# Antibody replacements against a Rhodobacterales Omp19 domain protein

The target is the alkaline proteinase inhibitor/outer membrane lipoprotein Omp19 domain-containing protein from Rhodobacterales.

Target sequence: MRALLLLLTLATPVRAQDAITADEFQAHVEGRTLTYGAPGQPPYGIEHYFPNRRVIWAFLGSDDCLEGTWHAKGPPESPAICFDYEDDLGPQCWRFFRDGDGLRAEFLGEGGGLTLYELKDEENGLVCGGVGV

Starting antibody Fv, with heavy (HC) and light (LC) chains each numbered sequentially: VH: QITLKESGPTLVKPTQTLTLTCTFSGFSLSTKGVGVSWIRQPPGKALEWLASIGRSGSGTNNPSLKSRLTVTKDTSKNQVVLTMTNMDPVDTATYYCARGRRKAKIPRRFDVWGQGTLVTVSS VL: DIQMTQSPSSLSTSVGDRVTITCRASQGSSFHLAWYQQKPGKAPKLLIYAASNLQSGVASRFSGSGSGTDFTFTISSLQPEDVATYFCQQSFNDPPTFGQGTKLEIK

Folding the sequences together gives this model.
């Protein structure tokens, strides 16, 4: 007597990852210095996150820094995290997602398509006040 | 309306020092993440970045030419000055000044350019 | 320095055709790539930054893609006014460096 075991292989659909909330973003970043870039590439820049949603961005290899603040915008379950830097160029908004122990940020500005990843490498940060551009 | 314009000599002799002035309007070098860059293009060849200067006033130079280049600014006049020593016929090029932009997280780009000035180095 | 190599060096095609130009960086450059258009006797004009972002005021027929070392610039339907030389430029490391250019002509 043979038992034909019909294994129903569920083809799990590829699902878009849910964006993190503003509280989840704040809990992850506050008090930390995060390095951003693309996987397998050298780091692009560094951002330090202060209490009160204040930030300082530093470009890799530069003493020139931009101070700013962040706020959440849109639906609480899928917010845009928007940064207002002292460059007076208007807010730049990102949607953040978990990426392992770190974050992935998708740019929400015109054109789209830019993605930054939190990297584990924290070396080569410089103190603010140097040459820009 | 943002504009930049290059001015200076169009003919120099070998070994002379070139001084070019970029006069700009519609933006300020007091803004972080904004700078003026000098970029040259020899006839029929690729663009080459020479130097940049921003809010701090401490310019950066292309390492391959850094001993020959000085970049300074006069914020009250909206001017940036490039000085390039020991000119040689291979330095014949159109010299541009351009506004550089670096926003946090957004890569640097040269979004507004002057018309350029052709500098010929010839004896 | 990161060297930028463009292909092809020149291209001749017809109005309405799709145009593709590639740029290869000698080192990984993440998304730090811009594309410029330059007409004879004129200054370069920024078309695309951050590999794929269209500069304000630029026609939607222009697009870019890629990351790391391999980047692509596309004109979806060539127009007569698109006759120019096109360059890529990396801004990942200083000095920023430019490709040698691709001269685009209409048959």
């Amino acid at each position: 007597m043979r038992a034909l075991l019909l294994l129903l292989t569920l083809a799990t659909p590829v699902r878009a990852q849910d964006a993190i909330t503003a509280d989840e973003f704040q809990a992850h970043v506050e008090g930390r210095t995060l390095t951003y870039g693309a996987p397998g590439q050298p780091p692009y820049g560094i951002e330090h996150y202060f209490p009160n949603r204040r930030v300082i961005w530093a470009f890799l290899g530069s003493d020139d820094c931009l101070e700013g603040t962040w706020h959440a915008k849109g639906p609480p379950e899928s917010p845009a995290i928007c940064f207002d830097y002292e460059d007076d160029l208007g807010p730049q908004c990102w949607r953040f997602f978990r990426d392992g122990d770190g974050l992935r940020a998708e740019f929400l500005g015109e054109g789209g398509g830019l993605t930054l990843y939190e990297l584990k490498d924290e070396e080569n940060g410089l103190v603010c006040g140097g040459v820009g551009v | 309306q943002i504009t930049l314009k290059e001015s200076g000599p169009t003919l120099v002799k070998p070994t002379q020092t070139l001084t070019l002035t970029c006069t700009f309007s519609g933006f300020s070098l007091s803004t972080k993440g904004v700078g003026v860059s000098w970029i040259r293009q020899p006839p029929g060849k690729a663009l080459e970045w020479l130097a940049s200067i921003g809010r701090s006033g401490s310019g950066t130079n292309n390492p391959s030419l850094k001993s020959r280049l000085t970049v300074t600014k006069d914020t009250s006049k909206n001017q940036v000055v490039l000085t390039m020593t020991n000119m040689d016929p291979v330095d014949t090029a159109t010299y541009y000044c351009a506004r550089g932009r670096r926003k946090a997280k957004i890569p640097r780009r040269f979004d507004v350019w002057g018309q350029g000035t052709l500098v010929t180095v010839s004896s | 320095d990161i060297q930028m190599t463009q292909s092809p060096s020149s291209l001749s095609t017809s109005v309405g055709d799709r145009v593709t130009i590639t740029c290869r960086a000698s080192q990984g450059s993440s998304f730090h790539l811009a594309w410029y258009q330059q007409k004879p006797g004129k200054a370069p004009k920024l078309l695309i930054y951050a590999a794929s972002n269209l500069q304000s005021g630029v026609a939607s027929r222009f697009s870019g893609s890629g990351s790391g070392t391999d980047f692509t610039f596309t004109i979806s339907s060539l127009q007569p006014e698109d006759v120019a030389t096109y360059f890529c430029q990396q801004s990942f490391n200083d000095p920023p460096t430019f490709g040698q250019g691709t001269k685009l002509e209409i048959k």

All structures and binding effects here are computed predictions, not experimental measurements.

## The CDR1 loops and CDR-H3

True or false: with HC T31→A and LC F31→W, the antibody binds less well than the starting design?

False; it is predicted to bind about as well. Neither residue at HC 31 holds a steady target contact. In CDR-L1, LC F31 rests against target A38 and L114, while tryptophan meets L114 and T115, apparently an even trade. The start remains the working design, meaning the best so far.

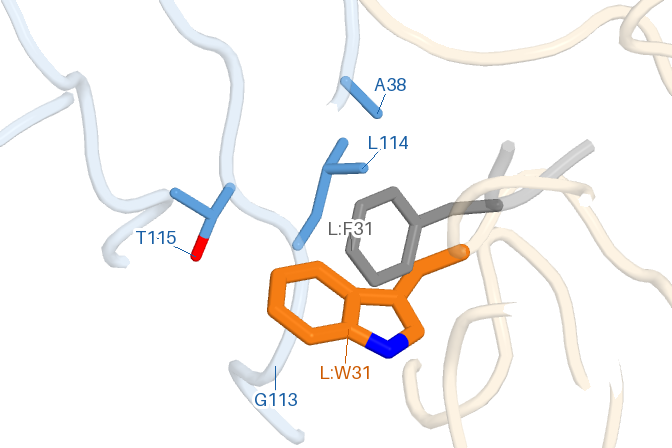
LC F31→W is shown with the old side chain gray, the new one orange, and target A38, L114 and T115 blue. Throughout, dashed lines are the polar contacts of just the one model drawn; a bond that most other predictions lack is treated as absent in the text.

What would you expect HC K105→S to do to binding, if anything?

Probably weaken it, according to the prediction. This CDR-H3 lysine forms a salt bridge with target E47, hydrogen-bonds to Y85 and lies against W57, W94 and L116. Serine cannot be placed with confidence, but it is presumably too short to fill this pocket. The lysine stays.

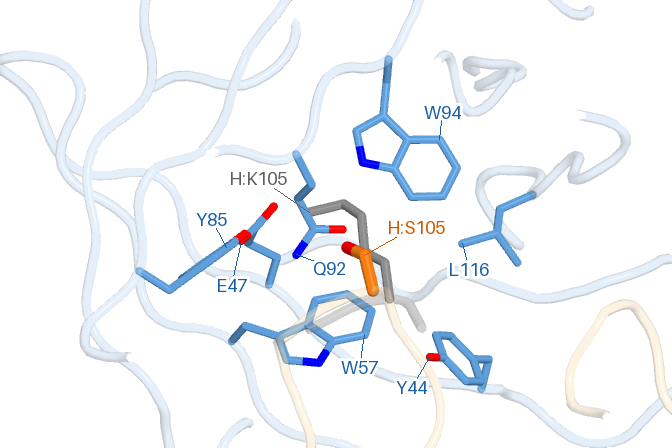
HC K105→S is shown among target E47, W57, Y85 and W94.

Do HC K103→Y and LC S29→I bring stronger binding than the working design's?

No; predicted binding is about level, and neither is kept. Lysine and tyrosine at HC 103 both lean on target L89, suggesting that either offers enough nonpolar surface. LC S29 only grazes target Q41, and isoleucine finds no lasting partner.

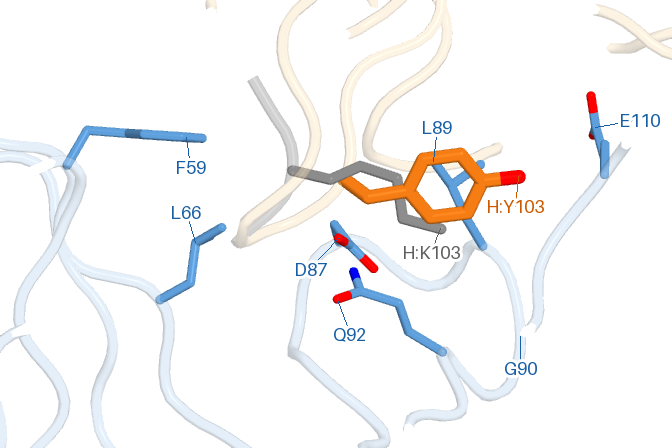
HC K103→Y is shown near target L89, G90 and Q92.

How would you categorise HC G59→K with HC I106→T: affinity-enhancing, reducing or neutral?

Roughly neutral in the prediction, so neither is adopted. HC 59, in CDR-H2, has no steady contact in either form. Threonine at HC 106 preserves the backbone hydrogen bond to target Y44 but gives up isoleucine's packing against F107. Elsewhere, HC R55 gains a salt bridge to target D64 and LC S52 a hydrogen bond to the backbone of target G111, which may offset that loss.

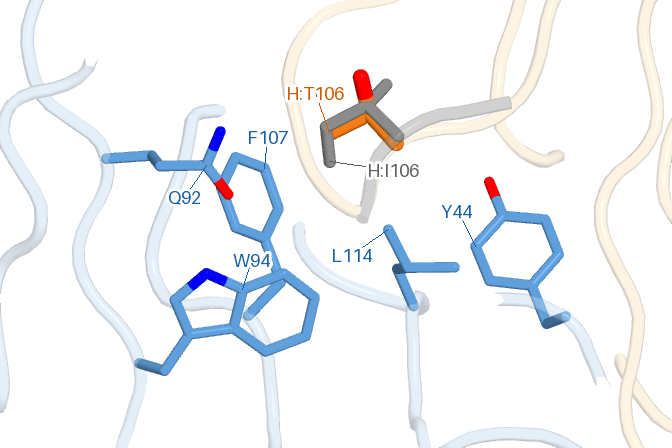
HC I106→T is shown with target Y44, W94 and F107.

## The middle of CDR-H3

Does HC R102→I weaken or strengthen binding?

Neither; computed binding is about steady. Both side chains sit against target F59, so at this stage arginine seems to contribute mainly packing, which isoleucine can also supply. The working design keeps arginine.

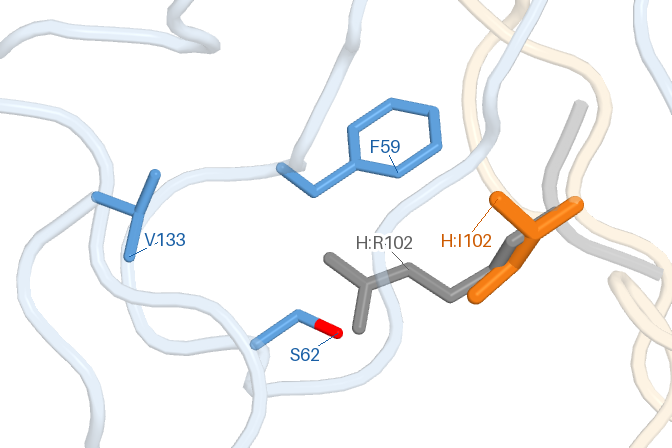
HC R102→I is shown with target F59, S62 and V133.

What is the verdict on HC A104→G?

Beneficial, with a large predicted gain. Alanine presses against target W57 and Y85, and its backbone hydrogen-bonds to Q92. Glycine merely brushes these and nearby residues. Meanwhile, HC K32 and HC R102 gain salt bridges to target D64, and the arginine also bonds to its backbone, although HC K105 loses contact with target L116.

Removing the methyl group may relieve crowding or allow a backbone shape that suits the neighbouring residues better. This mutant becomes the working design.

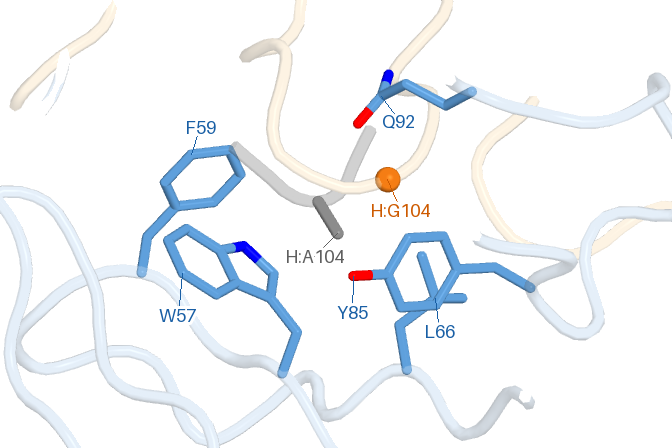
HC A104→G is shown beside target W57, Y85 and Q92.

True or false: with HC R102→P and HC K103→Y, the antibody no longer binds as well as the working design?

True, it is predicted to bind less well, and both are dropped. Proline loses arginine's salt bridge and hydrogen bond to target D64 and only skims F59. Tyrosine lies against target L89, Q92 and F107 but lacks lysine's hydrogen bond to the L89 backbone. HC K32 also lets go of target D64 and L66. The missing polar contacts are a plausible cause, though this mutant cannot separate the replacements.

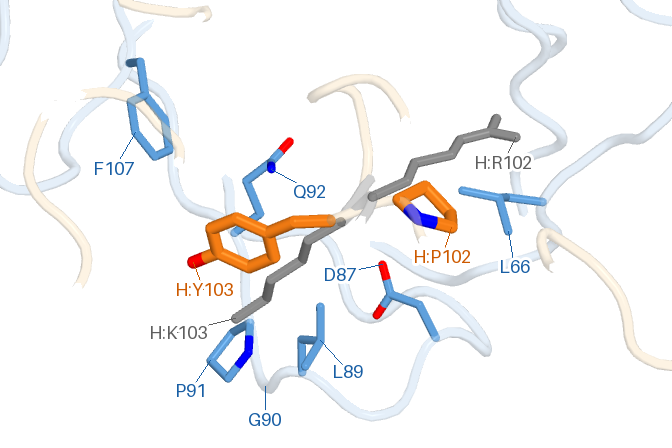
HC R102→P and HC K103→Y are shown with target D87, L89, Q92 and F107.

## The target loops around L89 and E110

What effect on binding would you expect from LC S29→I with LC N53→V?

Stronger binding is predicted. LC 29 has no stable contact before or after. In CDR-L2, valine gives up asparagine's hydrogen bond to the backbone of target G112 but stays against F107, and LC S30 gains contact with target Y44. A nonpolar side chain may suit the target's F107 ring better, but neither replacement is tested alone. Both enter the working design.

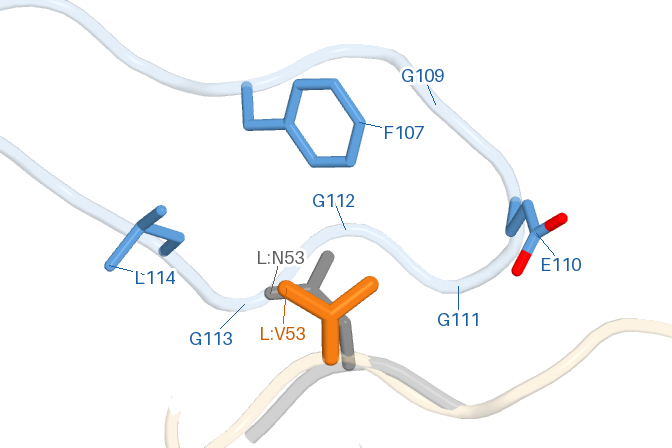
LC N53→V is shown with target F107 and the stretch from G109 to L114.

Does HC R101→L give stronger binding than the working design?

Yes, modelled binding improves, and leucine is carried forward. Both residues touch target L89, but leucine offers this hydrophobic partner an uncharged surface, which may be the better match. The surroundings shift too: HC T31 reaches target D88 and HC K103 bonds to the backbone of target P91, while HC K32 parts from target D64, C65 and L66.

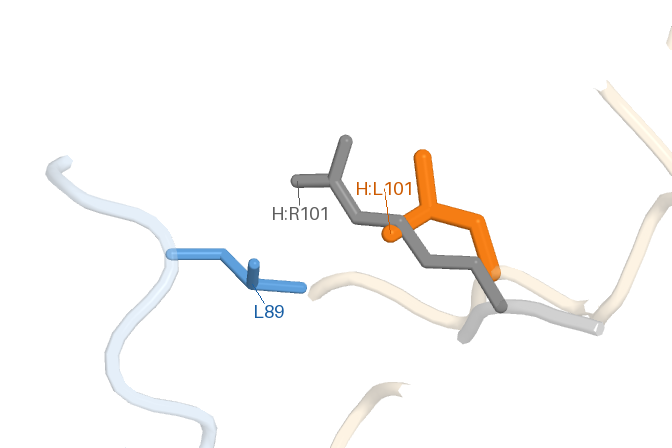
HC R101→L is shown beside target L89.

Is LC S56→D affinity-enhancing, affinity-reducing or affinity-neutral?

About neutral, as computed, so serine stays. This CDR-L2 serine hardly reaches target E110. Aspartate makes fuller contact but brings like charges together, while LC V53 gains contact with target G111. Added packing and repulsion may cancel, or this position may simply matter little.

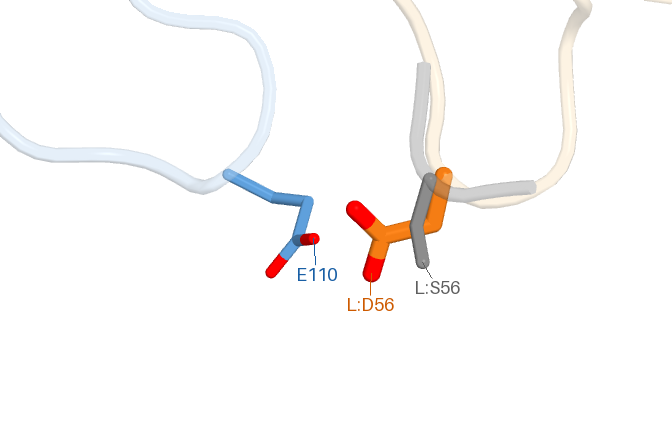
LC S56→D is shown beside target E110.

Does LC S56→R weaken or strengthen binding?

Neither; the prediction hardly moves, and serine again stays. The faint contact with target E110 becomes a hydrogen bond from the arginine's backbone, with no salt bridge. Since opposite charges fare alike, charge here seems unimportant.

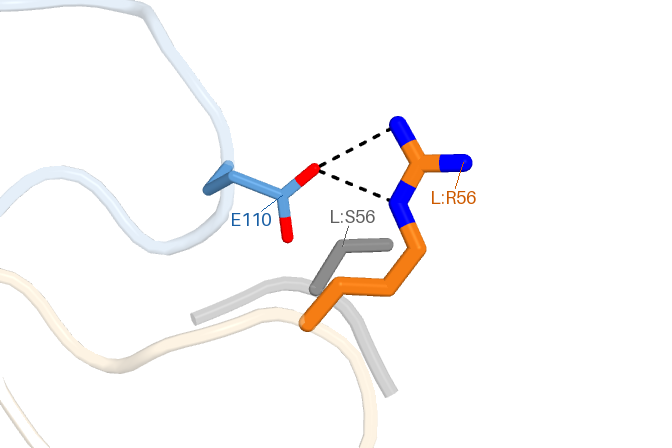
LC S56→R is shown beside target E110.

## CDR-H3 and the aromatic pocket

What is the verdict on HC K32→V with HC G104→S?

Detrimental, with a large predicted loss, so both are rejected. In CDR-H1, valine touches target L66 but forfeits lysine's salt bridge to E86 and its contact with D87. Serine loses glycine's backbone hydrogen bond to target D87 and presses on W57 and Y85, as alanine does. HC T31, HC R102 and HC K103 also lose contacts with target L89, L66 and P91, respectively.

The resemblance to alanine suggests that a side chain at HC 104 unsettles the loop, but the lost salt bridge could also contribute.

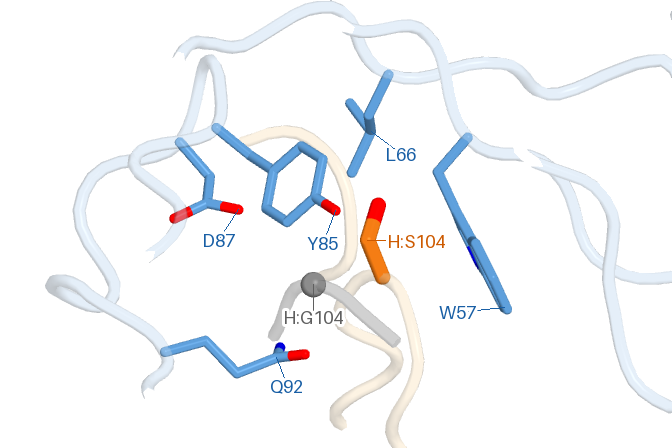
HC G104→S is shown with target W57, Y85 and D87.

True or false: HC K103→V leaves the antibody binding less well than the working design?

True; predicted binding falls, and lysine is retained. Valine keeps the backbone hydrogen bond to target Q92 but loses the packing against L89 and the hydrogen bonds to the L89 and P91 backbones. HC R102 cedes its contact with target L66 to HC K32, and HC P107 leaves target F59. Reach may matter more than charge, since tyrosine also touches target L89 and is tolerated in an earlier paired mutant.

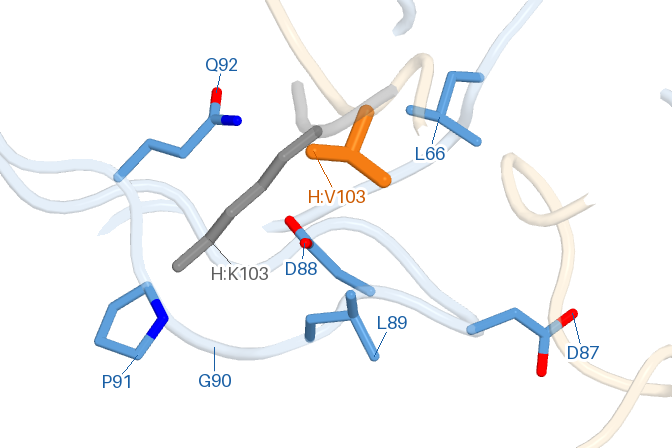
HC K103→V is shown with target L89, P91 and Q92.

What, if anything, would you expect HC K105→W to do to binding?

Probably very little: the prediction is about unchanged, so lysine remains. Tryptophan loses the salt bridge to target E47 but keeps the hydrogen bonds to Y44, Y85 and Q92. It still lies against target W57 and W94, and extends its packing to Y36, E47, F83, Y85, F96 and L116. Filling the pocket more fully may compensate for the missing charge, which serine is too small to do.

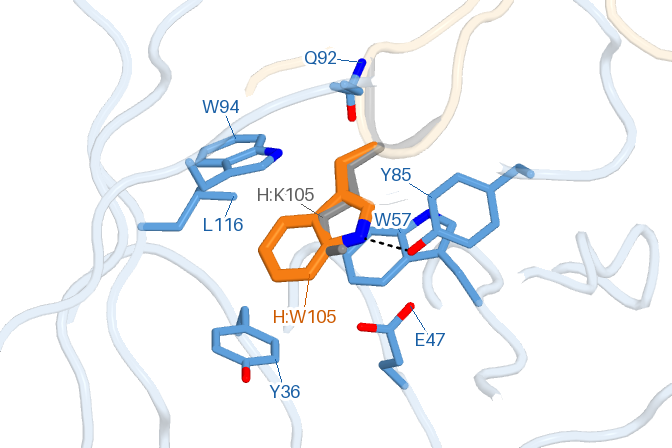
HC K105→W is shown among target Y36, E47, W57, Y85 and W94.

## What this target wants from a binder

The best design overall carries HC R101→L, HC A104→G, LC S29→I and LC N53→V. It is predicted to bind far better than the start, and its interface is modelled with confidence.

Its sequence: VH: QITLKESGPTLVKPTQTLTLTCTFSGFSLSTKGVGVSWIRQPPGKALEWLASIGRSGSGTNNPSLKSRLTVTKDTSKNQVVLTMTNMDPVDTATYYCARGLRKGKIPRRFDVWGQGTLVTVSS VL: DIQMTQSPSSLSTSVGDRVTITCRASQGISFHLAWYQQKPGKAPKLLIYAASVLQSGVASRFSGSGSGTDFTFTISSLQPEDVATYFCQQSFNDPPTFGQGTKLEIK

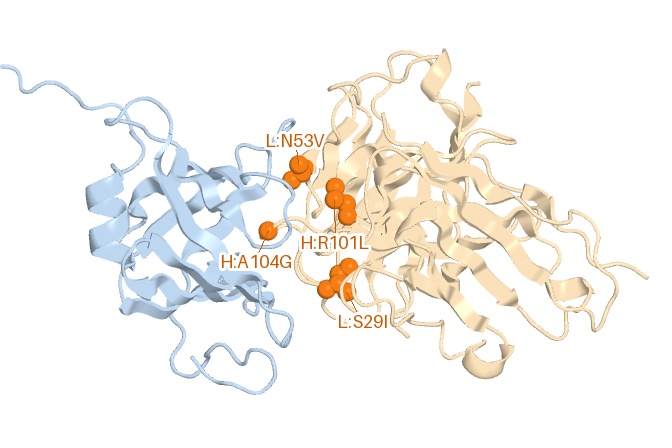
The whole complex is shown with the target pale blue, the antibody pale orange and the side chains that differ from the start as orange spheres.

The predictions favor an interface built on CDR-H3, most clearly with glycine at HC 104, beside target W57 and Y85. At HC 105, they favor a side chain that reaches into the aromatic pocket, either lysine pairing with target E47 or tryptophan packing broadly. Against target L89, they favor leucine at HC 101 and a long side chain at HC 103, where lysine also bonds to the target backbone.

Around this core, HC R102 and HC K32 pair with the acidic target residues D64 and E86, although no mutant isolates the value of those salt bridges. Aromatic LC F31 and LC H32 cover target Y44, while nonpolar LC V53 and HC I106 meet target F107. Charge at LC 56 makes little computed difference.

The predictions argue against even a small side chain at HC 104 and against short ones at HC 103 or HC 105. Proline at HC 102 and valine at HC 32 are also suspect, though each appears only in a paired mutant.